# Substitutions in a nanobody against a bacterial UspA domain-containing protein

The target was a UspA domain-containing protein from bacteria.

Target sequence: MKMIILAISTTRQSPKTVEYALETAKAQGAKLLGLFIVDPSLPDGIFAKLTDIGFIGDKPSEHLHQSILKEYENRATKRLMEICEMSKAKGLECETIIREGEFLKECLDVIKEKKADMVILTRAKRSYLSRFLFGSAVSELMKYAPCPVKVVEEN

Starting nanobody, numbered sequentially along the chain: QVQLVESGGGSVQPGGSLRLSCVVSGYTVSELPLGWFRQVPGKGLEWVSGIIDRFDETYYADSVKGRFTISQDNAKNTVYLQMNSLKPEDTAMYYCAALHIDFDTVSFPEYWGKGTQVTVSS

The two are predicted to dock like this:
């Protein structure tokens, strides 16, 4: 059975990307793997903004750091479960994976581990991880991935 | 749309107490980071206190630590600032503010109340 990875790094709906992934998996008789890659530096970005605005003073706590990361992971899990429910409603097999780490490395590792036949990415210009995906990471993924990579634009 | 309405300001002598309230509508206070800010006329905006109830976190500026307490009543969709041992330098317009944390964009749309005046004088 073919395997299509939907690699996401946003908790937003990404409706164009999800629709494309479901239609592609259905057309190919493929299993869908929802992959969420959590950037462990995400709390630092949130801290910088909260500190800049003044809501937390100038010294964020380790407790807040862990709370933010845990909240993001919880949202990731919920998002993947929603996608998997949509897949099953369309008669598709679905698997979910969450990884913490550098996007390129973790994505390539999962592609190789699962022997993926295709990887679908979302691009949302205002996502925290979209800054990395607009840089060299997408080019490197396309260069080194052992399968086709499709990037779907979100508005 | 999120709206914030402050109340509880007034005049008090040094050493007195006031309790400010900020009623939030259009969203649930347990989902937003909230804070109190103040401004003396002719001066910049100064952060006073913050609360992120979802993470059980509260924060205070050094100038108010031990005197001010921020708290939240989720049933009333209200955040409070208990101000004790007030000093003349606490005289300011006090504003309630809220952030929506967008984890995907790391952006923080800000929502502000219109303020409530606190005056501490002999």
């Amino acid at each position: 059975m073919k395997m299509i990875i939907l690699a996401i790094s946003t908790t937003r709906q990404s409706p164009k990307t999800v629709e494309y992934a479901l239609e592609t998996a259905k057309a190919q008789g493929a299993k869908l793997l929802g992959l969420f890659i959590v950037d462990p530096s995400l709390p630092d970005g949130i801290f910088a903004k909260l500190t800049d605005i003044g809501f937390i003073g100038d010294k964020p706590s380790e407790h807040l750091h862990q709370s933010i990361l845990k909240e993001y992971e919880n949202r990731a899990t919920k998002r993947l479960m929603e996608i998997c429910e949509m897949s099953k409603a369309k008669g598709l097999e679905c698997e979910t994976i969450i990884r913490e780490g550098e996007f390129l490395k973790e994505c390539l590792d999962v592609i190789k581990e699962k022997k993926a036949d295709m990887v679908i990415l979302t691009r949302a210009k205002r996502s925290y991880l979209s800054r990395f995906l607009f840089g060299s990471a997408v080019s490197e993924l396309m260069k080194y991935a052992p399968c086709p990579v499709k990037v779907v634009e979100e508005n | 749309q999120v709206q914030l309405v402050e109340s509880g300001g007034g005049s008090v002598q040094p050493g007195g107490s006031l309790r400010l309230s900020c009623v939030v509508s259009g969203y649930t206070v347990s989902e937003l980071p909230l804070g109190w800010f103040r401004q003396v006329p002719g001066k910049g905006l100064e952060w006073v206190s913050g609360i992120i109830d979802r993470f059980d976190e509260t924060y205070y500026a050094d100038s108010v630590k031990g005197r001010f307490t921020i708290s939240q009543d989720n049933a009333k969709n209200t955040v409070y600032l208990q101000m004790n041992s007030l000093k003349p330098e606490d005289t300011a317009m006090y504003y309630c503010a809220a952030l929506h944390i967008d984890f995907d964009t790391v952006s923080f749309p800000e929502y502000w109340g219109k303020g409530t005046q606190v005056t501490v004088s002999s």

Every structure and every effect on binding described here was predicted by a model, and none was measured.

## 1. Phe55 to Leu and Phe108 to Glu

Changing the binder's Phe55 to Leu in CDR2 and Phe108 to Glu in CDR3 made it less likely to bind, by the model, so the starting design remained the running best.

The binder's Phe55 had lain against a helical stretch of the target formed by Leu64, Ser67, Ile68 and Glu71, while Phe108 had rested on the target's Ile46 and Lys49. Leucine is hydrophobic but lacks the broad face of a ring, and glutamate puts a charge beside an isoleucine, even if it might pair with the lysine. The variant could not be placed reliably on the target, and either substitution may have been responsible.

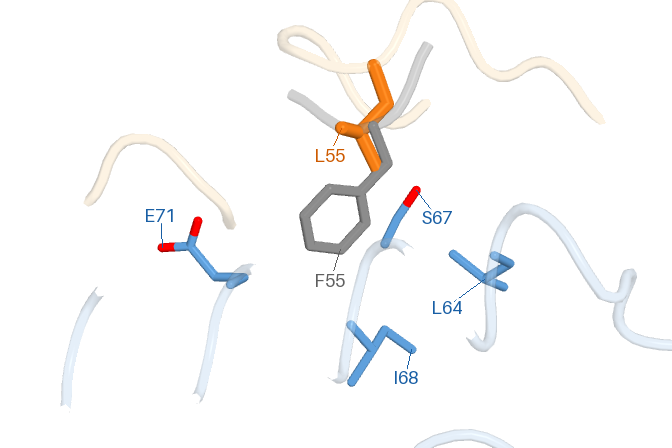
The binder's Phe55 to Leu, laid onto the earlier pose by target Leu64, Ser67, Ile68 and Glu71, with the old side chain gray, the new one orange and target residues blue. Here and below, any dashes link polar atoms that lie close in one sampled model; the discussion ignores those that don't recur across predictions.

## 2. Thr58 to Ile

With Thr58 of CDR2 changed to Ile, the model rated the binder more likely to bind, and this variant became the running best.

Neither side chain made a lasting contact with the target, and a salt bridge between the binder's Asp102 and the target's Arg12 disappeared. The contacts therefore did not explain the gain. Isoleucine may have steadied the strand carrying the binder's Glu57 and Tyr59, both of which touched the target.

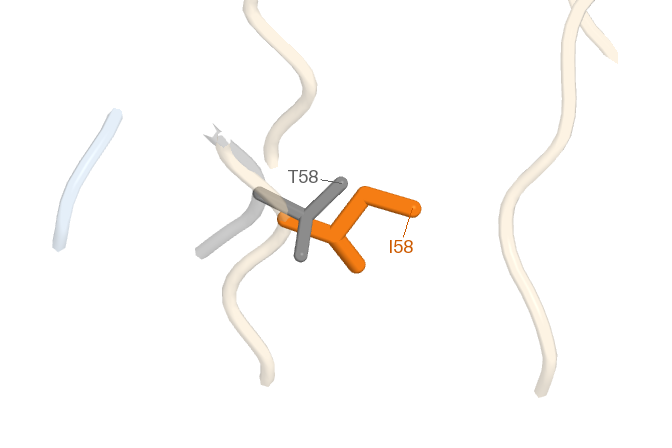
The binder's Thr58 to Ile, with no target residue near enough to be drawn.

## 3. Ser30 to Gly and Leu34 to Met

Two CDR1 substitutions, Ser30 to Gly and Leu34 to Met, left the predicted likelihood of binding about the same. Neither was carried forward.

Position 30 had no stable contact with the target before or after. At position 34, leucine and methionine, hydrophobic residues of similar size, both only grazed the target's own Phe55, a loop residue. The binder's Phe103 picked up a contact with the target's Leu42, without evident benefit.

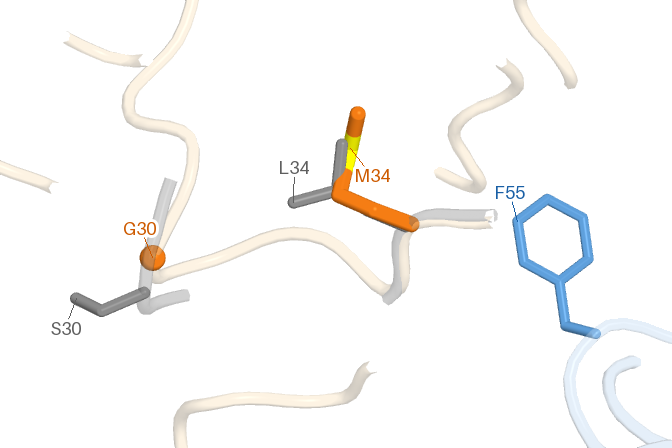
The binder's Leu34 to Met and Ser30 to Gly, with target Phe55.

## 4. Ala98 to Pro

Replacing Ala98 with Pro near the start of CDR3 made binding far less likely, according to the model, and the substitution was discarded.

Alanine had only brushed the target's Phe55, yet with proline no trustworthy pose emerged. Proline restricts the backbone and removes an amide hydrogen, so it probably distorted the base of CDR3. That could have displaced the binder's neighboring Leu99, which in the starting design met the target's Leu50, Ile53 and Phe55.

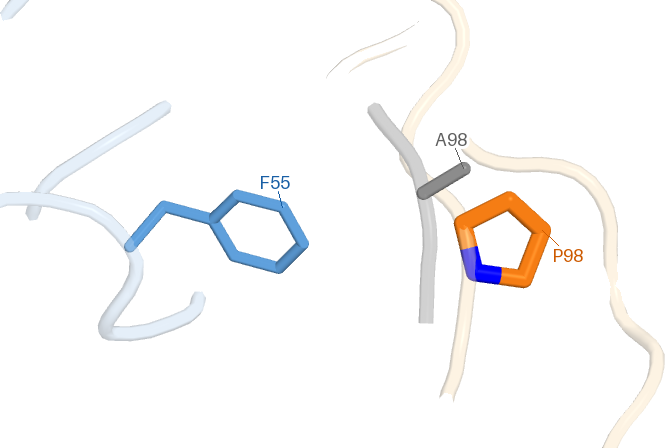
The binder's Ala98 to Pro, with target Phe55.

## 5. Thr28 to Pro and Leu34 to Met

The variant combining Thr28 to Pro with Leu34 to Met, both in CDR1, was about as likely to bind as the running best, by the model, and did not replace it.

Position 28 stayed clear of the target, which may be why proline was tolerated here. Met34 again just skimmed the target's Phe55. The binder's Lys65 came near the target's Lys59, a potentially repulsive pairing that brought no clear net penalty.

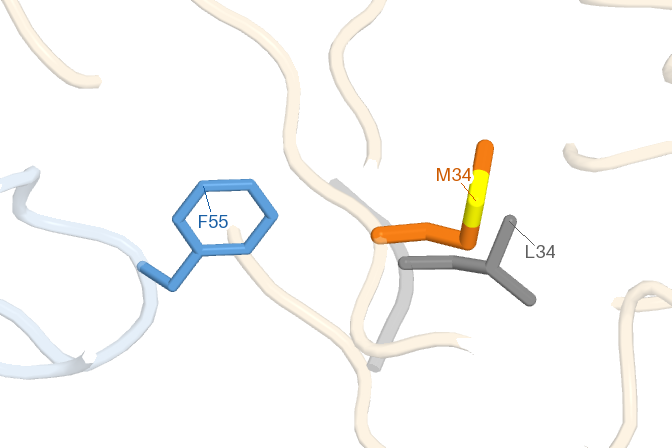
The binder's Leu34 to Met, shown with target Phe55.

## 6. Leu34 to Met

On its own, Leu34 to Met made no appreciable difference to how likely the model thought binding was. The running best kept leucine.

The marginal contact with the target's Phe55 persisted. Elsewhere, the binder's Arg54 settled against the target's Glu71, while its Pro33 lost contact with the target's Phe55. Position 34 appeared to accept either hydrophobic side chain.

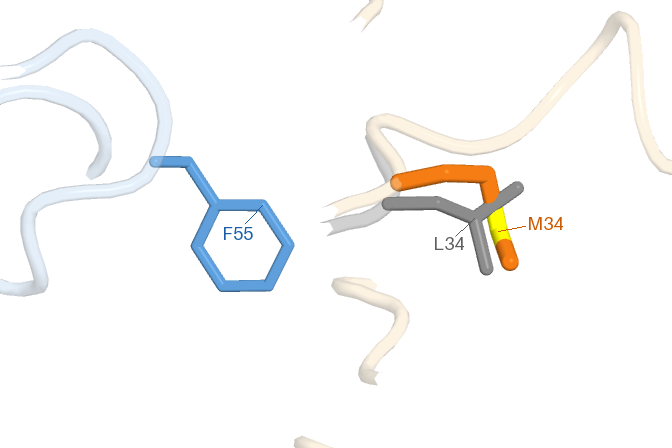
The single binder substitution Leu34 to Met, with target Phe55.

## 7. Phe55 to His and Ala97 to Thr

When the binder's Phe55 became His and its Ala97 became Thr, the model judged it less likely to bind. Both substitutions were dropped.

Histidine kept a ring at position 55, but a smaller, more polar one, plausibly a poorer partner for the target's Leu64 and Ile68. Threonine added a hydroxyl at the base of CDR3, where alanine had lightly touched the target's Phe55. The pose became uncertain. Both variants lacking the binder's Phe55 had now fared worse, though each carried a second change.

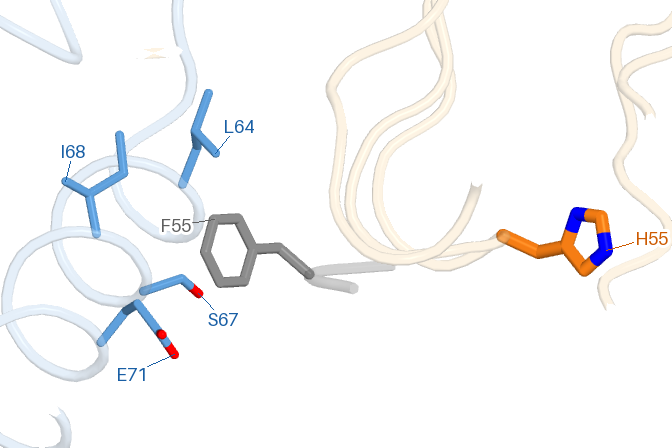
The binder's Phe55 to His, laid onto the earlier pose by target Leu64, Ser67, Ile68 and Glu71.

## 8. Gly50 to Arg and Asp104 to Phe

Gly50 to Arg in CDR2, together with Asp104 to Phe in CDR3, gave a variant far less likely to bind, by the model. It was not kept.

Gly50 had sat at the fringe of the target's Phe55, where a long, charged arginine may have had no room. Asp104 had hydrogen-bonded to the target's Thr11 and to the backbone of Thr11 and Arg12, bonds that a phenylalanine side chain cannot make. No dependable pose remained to distinguish these explanations.

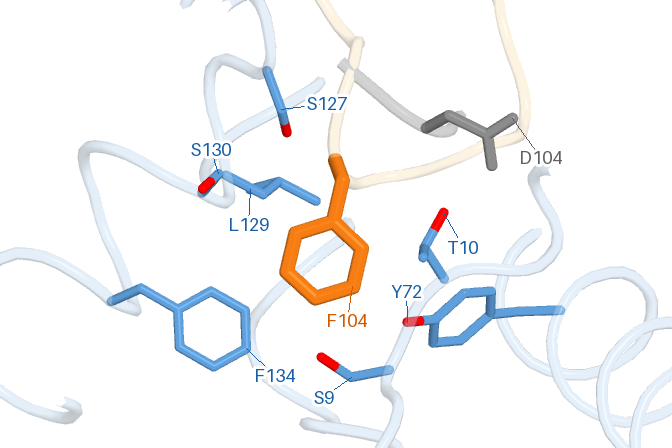
The binder's Asp104 to Phe, with target Ser9, Thr10, Tyr72, Ser127, Leu129, Ser130 and Phe134.

## 9. Tyr59 to Glu and Phe108 to Ala

The model's likelihood of binding fell sharply when Tyr59 in CDR2 became Glu and Phe108 became Ala, so the running best stood.

Tyr59 had leaned on the target's Ile56 and hydrogen-bonded to its Ser61. Glutamate can accept a hydrogen bond but offers little nonpolar surface, and alanine at 108 is too short to replace a ring over the target's Ile46 and Lys49. The model found no convincing placement, perhaps because aromatic packing was removed at both sites.

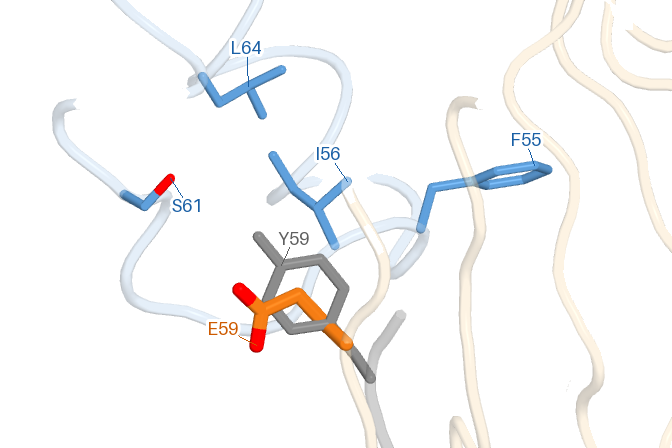
The binder's Tyr59 to Glu, with target Phe55, Ile56, Ser61 and Leu64.

## 10. Phe103 to Ala and Asp104 to Ser

Changing the CDR3 neighbors Phe103 to Ala and Asp104 to Ser left the binder far less likely to bind in the prediction. Neither substitution was retained.

Phe103 had nestled among the target's Ile46, Glu71, Tyr72 and Arg75, a space alanine could hardly fill. Serine can hydrogen-bond, but lacks the charge and reach that aspartate had brought to the target's Thr11 and Arg12. The variant had no reliable pose, and the two losses could not be separated.

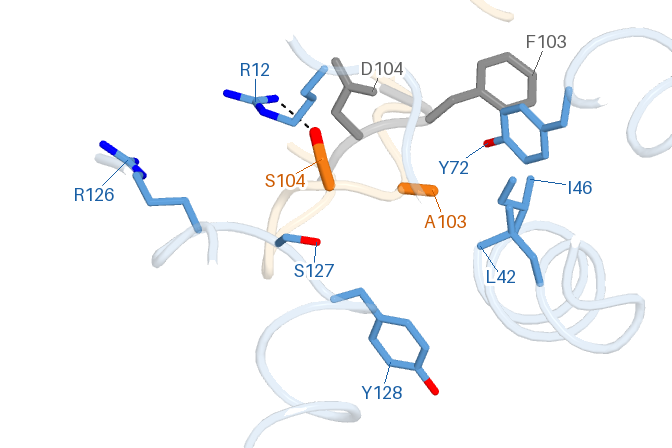
The binder's Asp104 to Ser and Phe103 to Ala, with target Arg12, Leu42, Ile46, Tyr72, Arg126, Ser127 and Tyr128.

## 11. Leu34 to Met and Pro109 to Arg

Pairing Leu34 to Met with Pro109 to Arg in CDR3 produced a variant more likely to bind, by the model. Both substitutions entered the running best.

Met34 still only grazed the target's Phe55 and had been neutral alone, which pointed to Arg109 or to the combination. Position 109 had no persistent target contact with either residue, so removing proline may have let CDR3 settle differently. Consistent with that, the binder's Ala97 now pressed on the target's Phe55, Val106 reached the target's Gly45, and the backbone of Phe103 hydrogen-bonded to the target's Tyr72. Meanwhile, the binder's Pro33 and Ile52 lost the target's Leu50, and Pro33 also lost the target's Phe55.

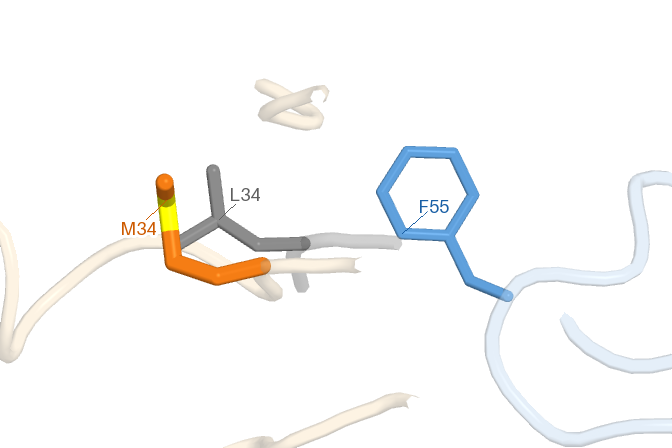
The binder's Leu34 to Met, beside target Phe55.

## 12. Ala97 to Ile and His100 to Tyr

With Ala97 to Ile and His100 to Tyr, both in CDR3, the model considered binding more likely, and the variant took over as the running best.

Ile97 kept the contact with the target's Phe55 and offered that ring more hydrophobic surface, without the hydroxyl of the threonine tried earlier. Position 100 made no sustained target contact either way. Ile97 was thus the more obvious explanation, but it was never tested alone.

The binder's Pro33 regained the target's Phe55 as framework Phe37 lost it, and Asp104 gained a hydrogen bond to the target's Thr10. Less favorably, the binder's Val106 lost its contact with target Leu42 and a backbone hydrogen bond to target Lys49, and its Arg54 approached the like-charged target Arg75.

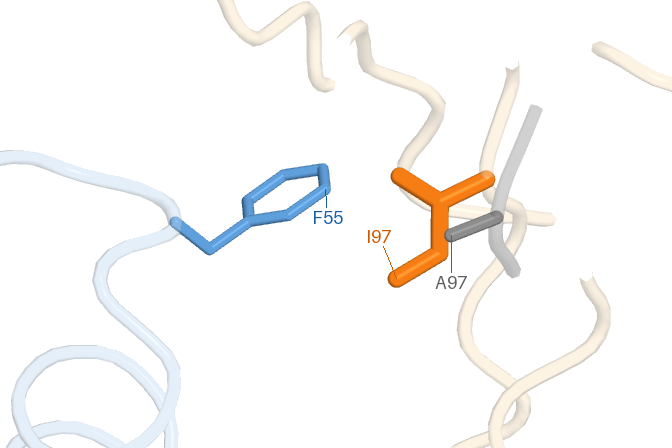
The binder's Ala97 to Ile, with target Phe55.

## 13. Tyr59 to Trp and Asp104 to Lys

A variant carrying Tyr59 to Trp and Asp104 to Lys was less likely to bind, the model indicated, and was set aside.

Trp59 kept the target's Ile56 and reached its Leu64, but gave up the hydrogen bond to its Ser61. Asp104 had hydrogen-bonded to the target's Thr10, Thr11 and Ser127, rested against its Arg12, and made a backbone-to-backbone bond with its Tyr128. Lys104 merely touched Thr10, and the binder's Val106 lost Tyr128. A long, positive side chain probably suited this polar site poorly, although Trp59 may also have contributed.

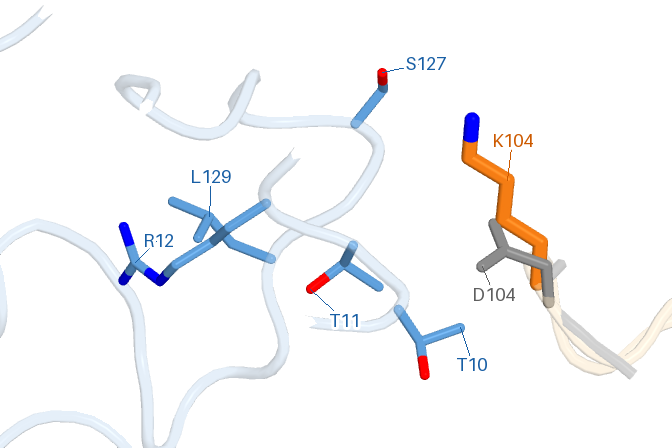
The binder's Asp104 to Lys, with target Thr10, Thr11, Arg12, Ser127 and Leu129.

## 14. Phe103 to Thr

The single substitution Phe103 to Thr made the binder far less likely to bind, by the model, and phenylalanine stayed.

The ring had contacted the target's Ile46, Glu71, Tyr72 and Arg75, while its backbone hydrogen-bonded to Tyr72. With threonine, the model could not settle on a pose. This variant isolated position 103 and, like the earlier alanine variant, suggested that a small side chain cannot bridge these helical residues.

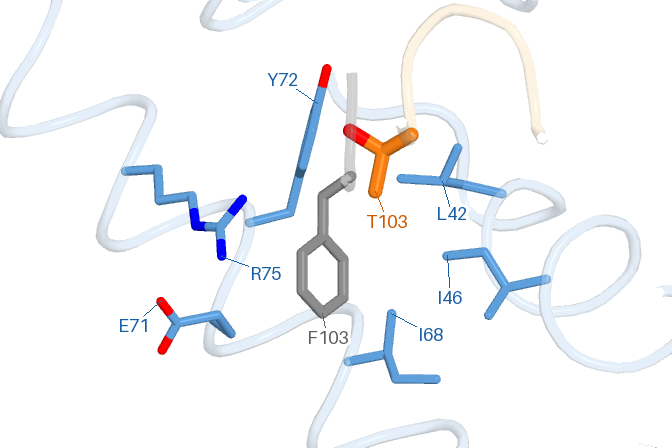
The binder's Phe103 to Thr, with target Leu42, Ile46, Ile68, Glu71, Tyr72 and Arg75.

## 15. Gly35 to Val and Asp104 to Ile

After Gly35 in CDR1 was changed to Val and Asp104 to Ile, binding was predicted to be far less likely. The running best was unchanged.

Gly35 had lain at the edge of the target's Phe55, and valine may have crowded that ring. Isoleucine could not reproduce aspartate's side-chain hydrogen bonds around the target's Thr10, Thr11 and Ser127. No credible pose was found, and either change could account for that.

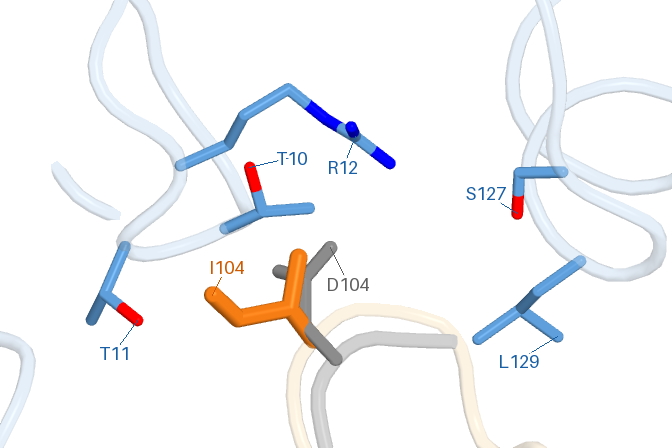
The binder's Asp104 to Ile, with target Thr10, Thr11, Arg12, Ser127 and Leu129.

## The best design

The best design came from variant 12 and carried Leu34 to Met, Thr58 to Ile, Ala97 to Ile, His100 to Tyr and Pro109 to Arg. By the model, it was far more likely to bind than the starting nanobody, although confidence in its interface was only moderate.

Final sequence: QVQLVESGGGSVQPGGSLRLSCVVSGYTVSELPMGWFRQVPGKGLEWVSGIIDRFDEIYYADSVKGRFTISQDNAKNTVYLQMNSLKPEDTAMYYCIALYIDFDTVSFREYWGKGTQVTVSS

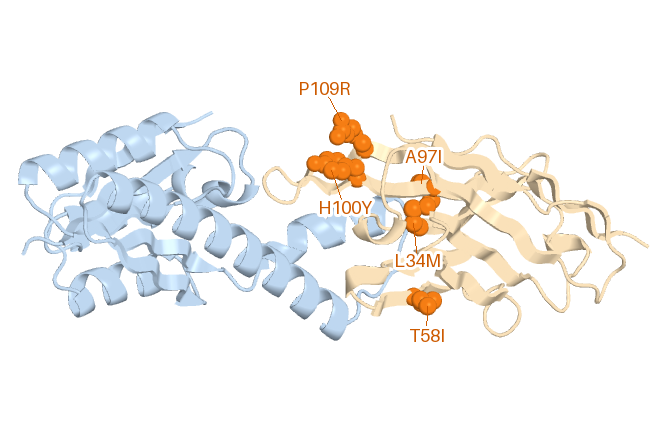
The whole final complex, with the target pale blue, the binder pale orange and side chains that differ from the start as orange spheres.

## What this target wants from a binder

The predictions favored aromatic side chains against the target's helices. The clearest case was the binder's Phe103, against target Ile46, Glu71, Tyr72 and Arg75. Paired substitutions also supported keeping the binder's Phe55 against target Leu64 and Ile68, and its Phe108 against target Ile46 and Lys49.

The target's loop around Phe55 and Ile56 was best served by hydrophobic partners: the binder's Pro33, Trp47, Ile97 and Leu99, plus Tyr59, which also hydrogen-bonded to target Ser61. Nearby, the predictions favored leaving Gly35 and Gly50 small.

At the polar site around target Thr10, Thr11 and Ser127, they favored aspartate at binder position 104. Every replacement fared worse, though always alongside another substitution. The binder's Arg54 and Glu57 supplied a salt bridge to target Glu71 and hydrogen bonds to target Ser61 and His63, respectively, but were never varied.

Away from direct contact, the model favored Ile58 and probably Arg109. It argued against proline at 98, a small residue at 103 and, less certainly, giving up the other interface rings or adding bulk at the glycines beside the target's Phe55.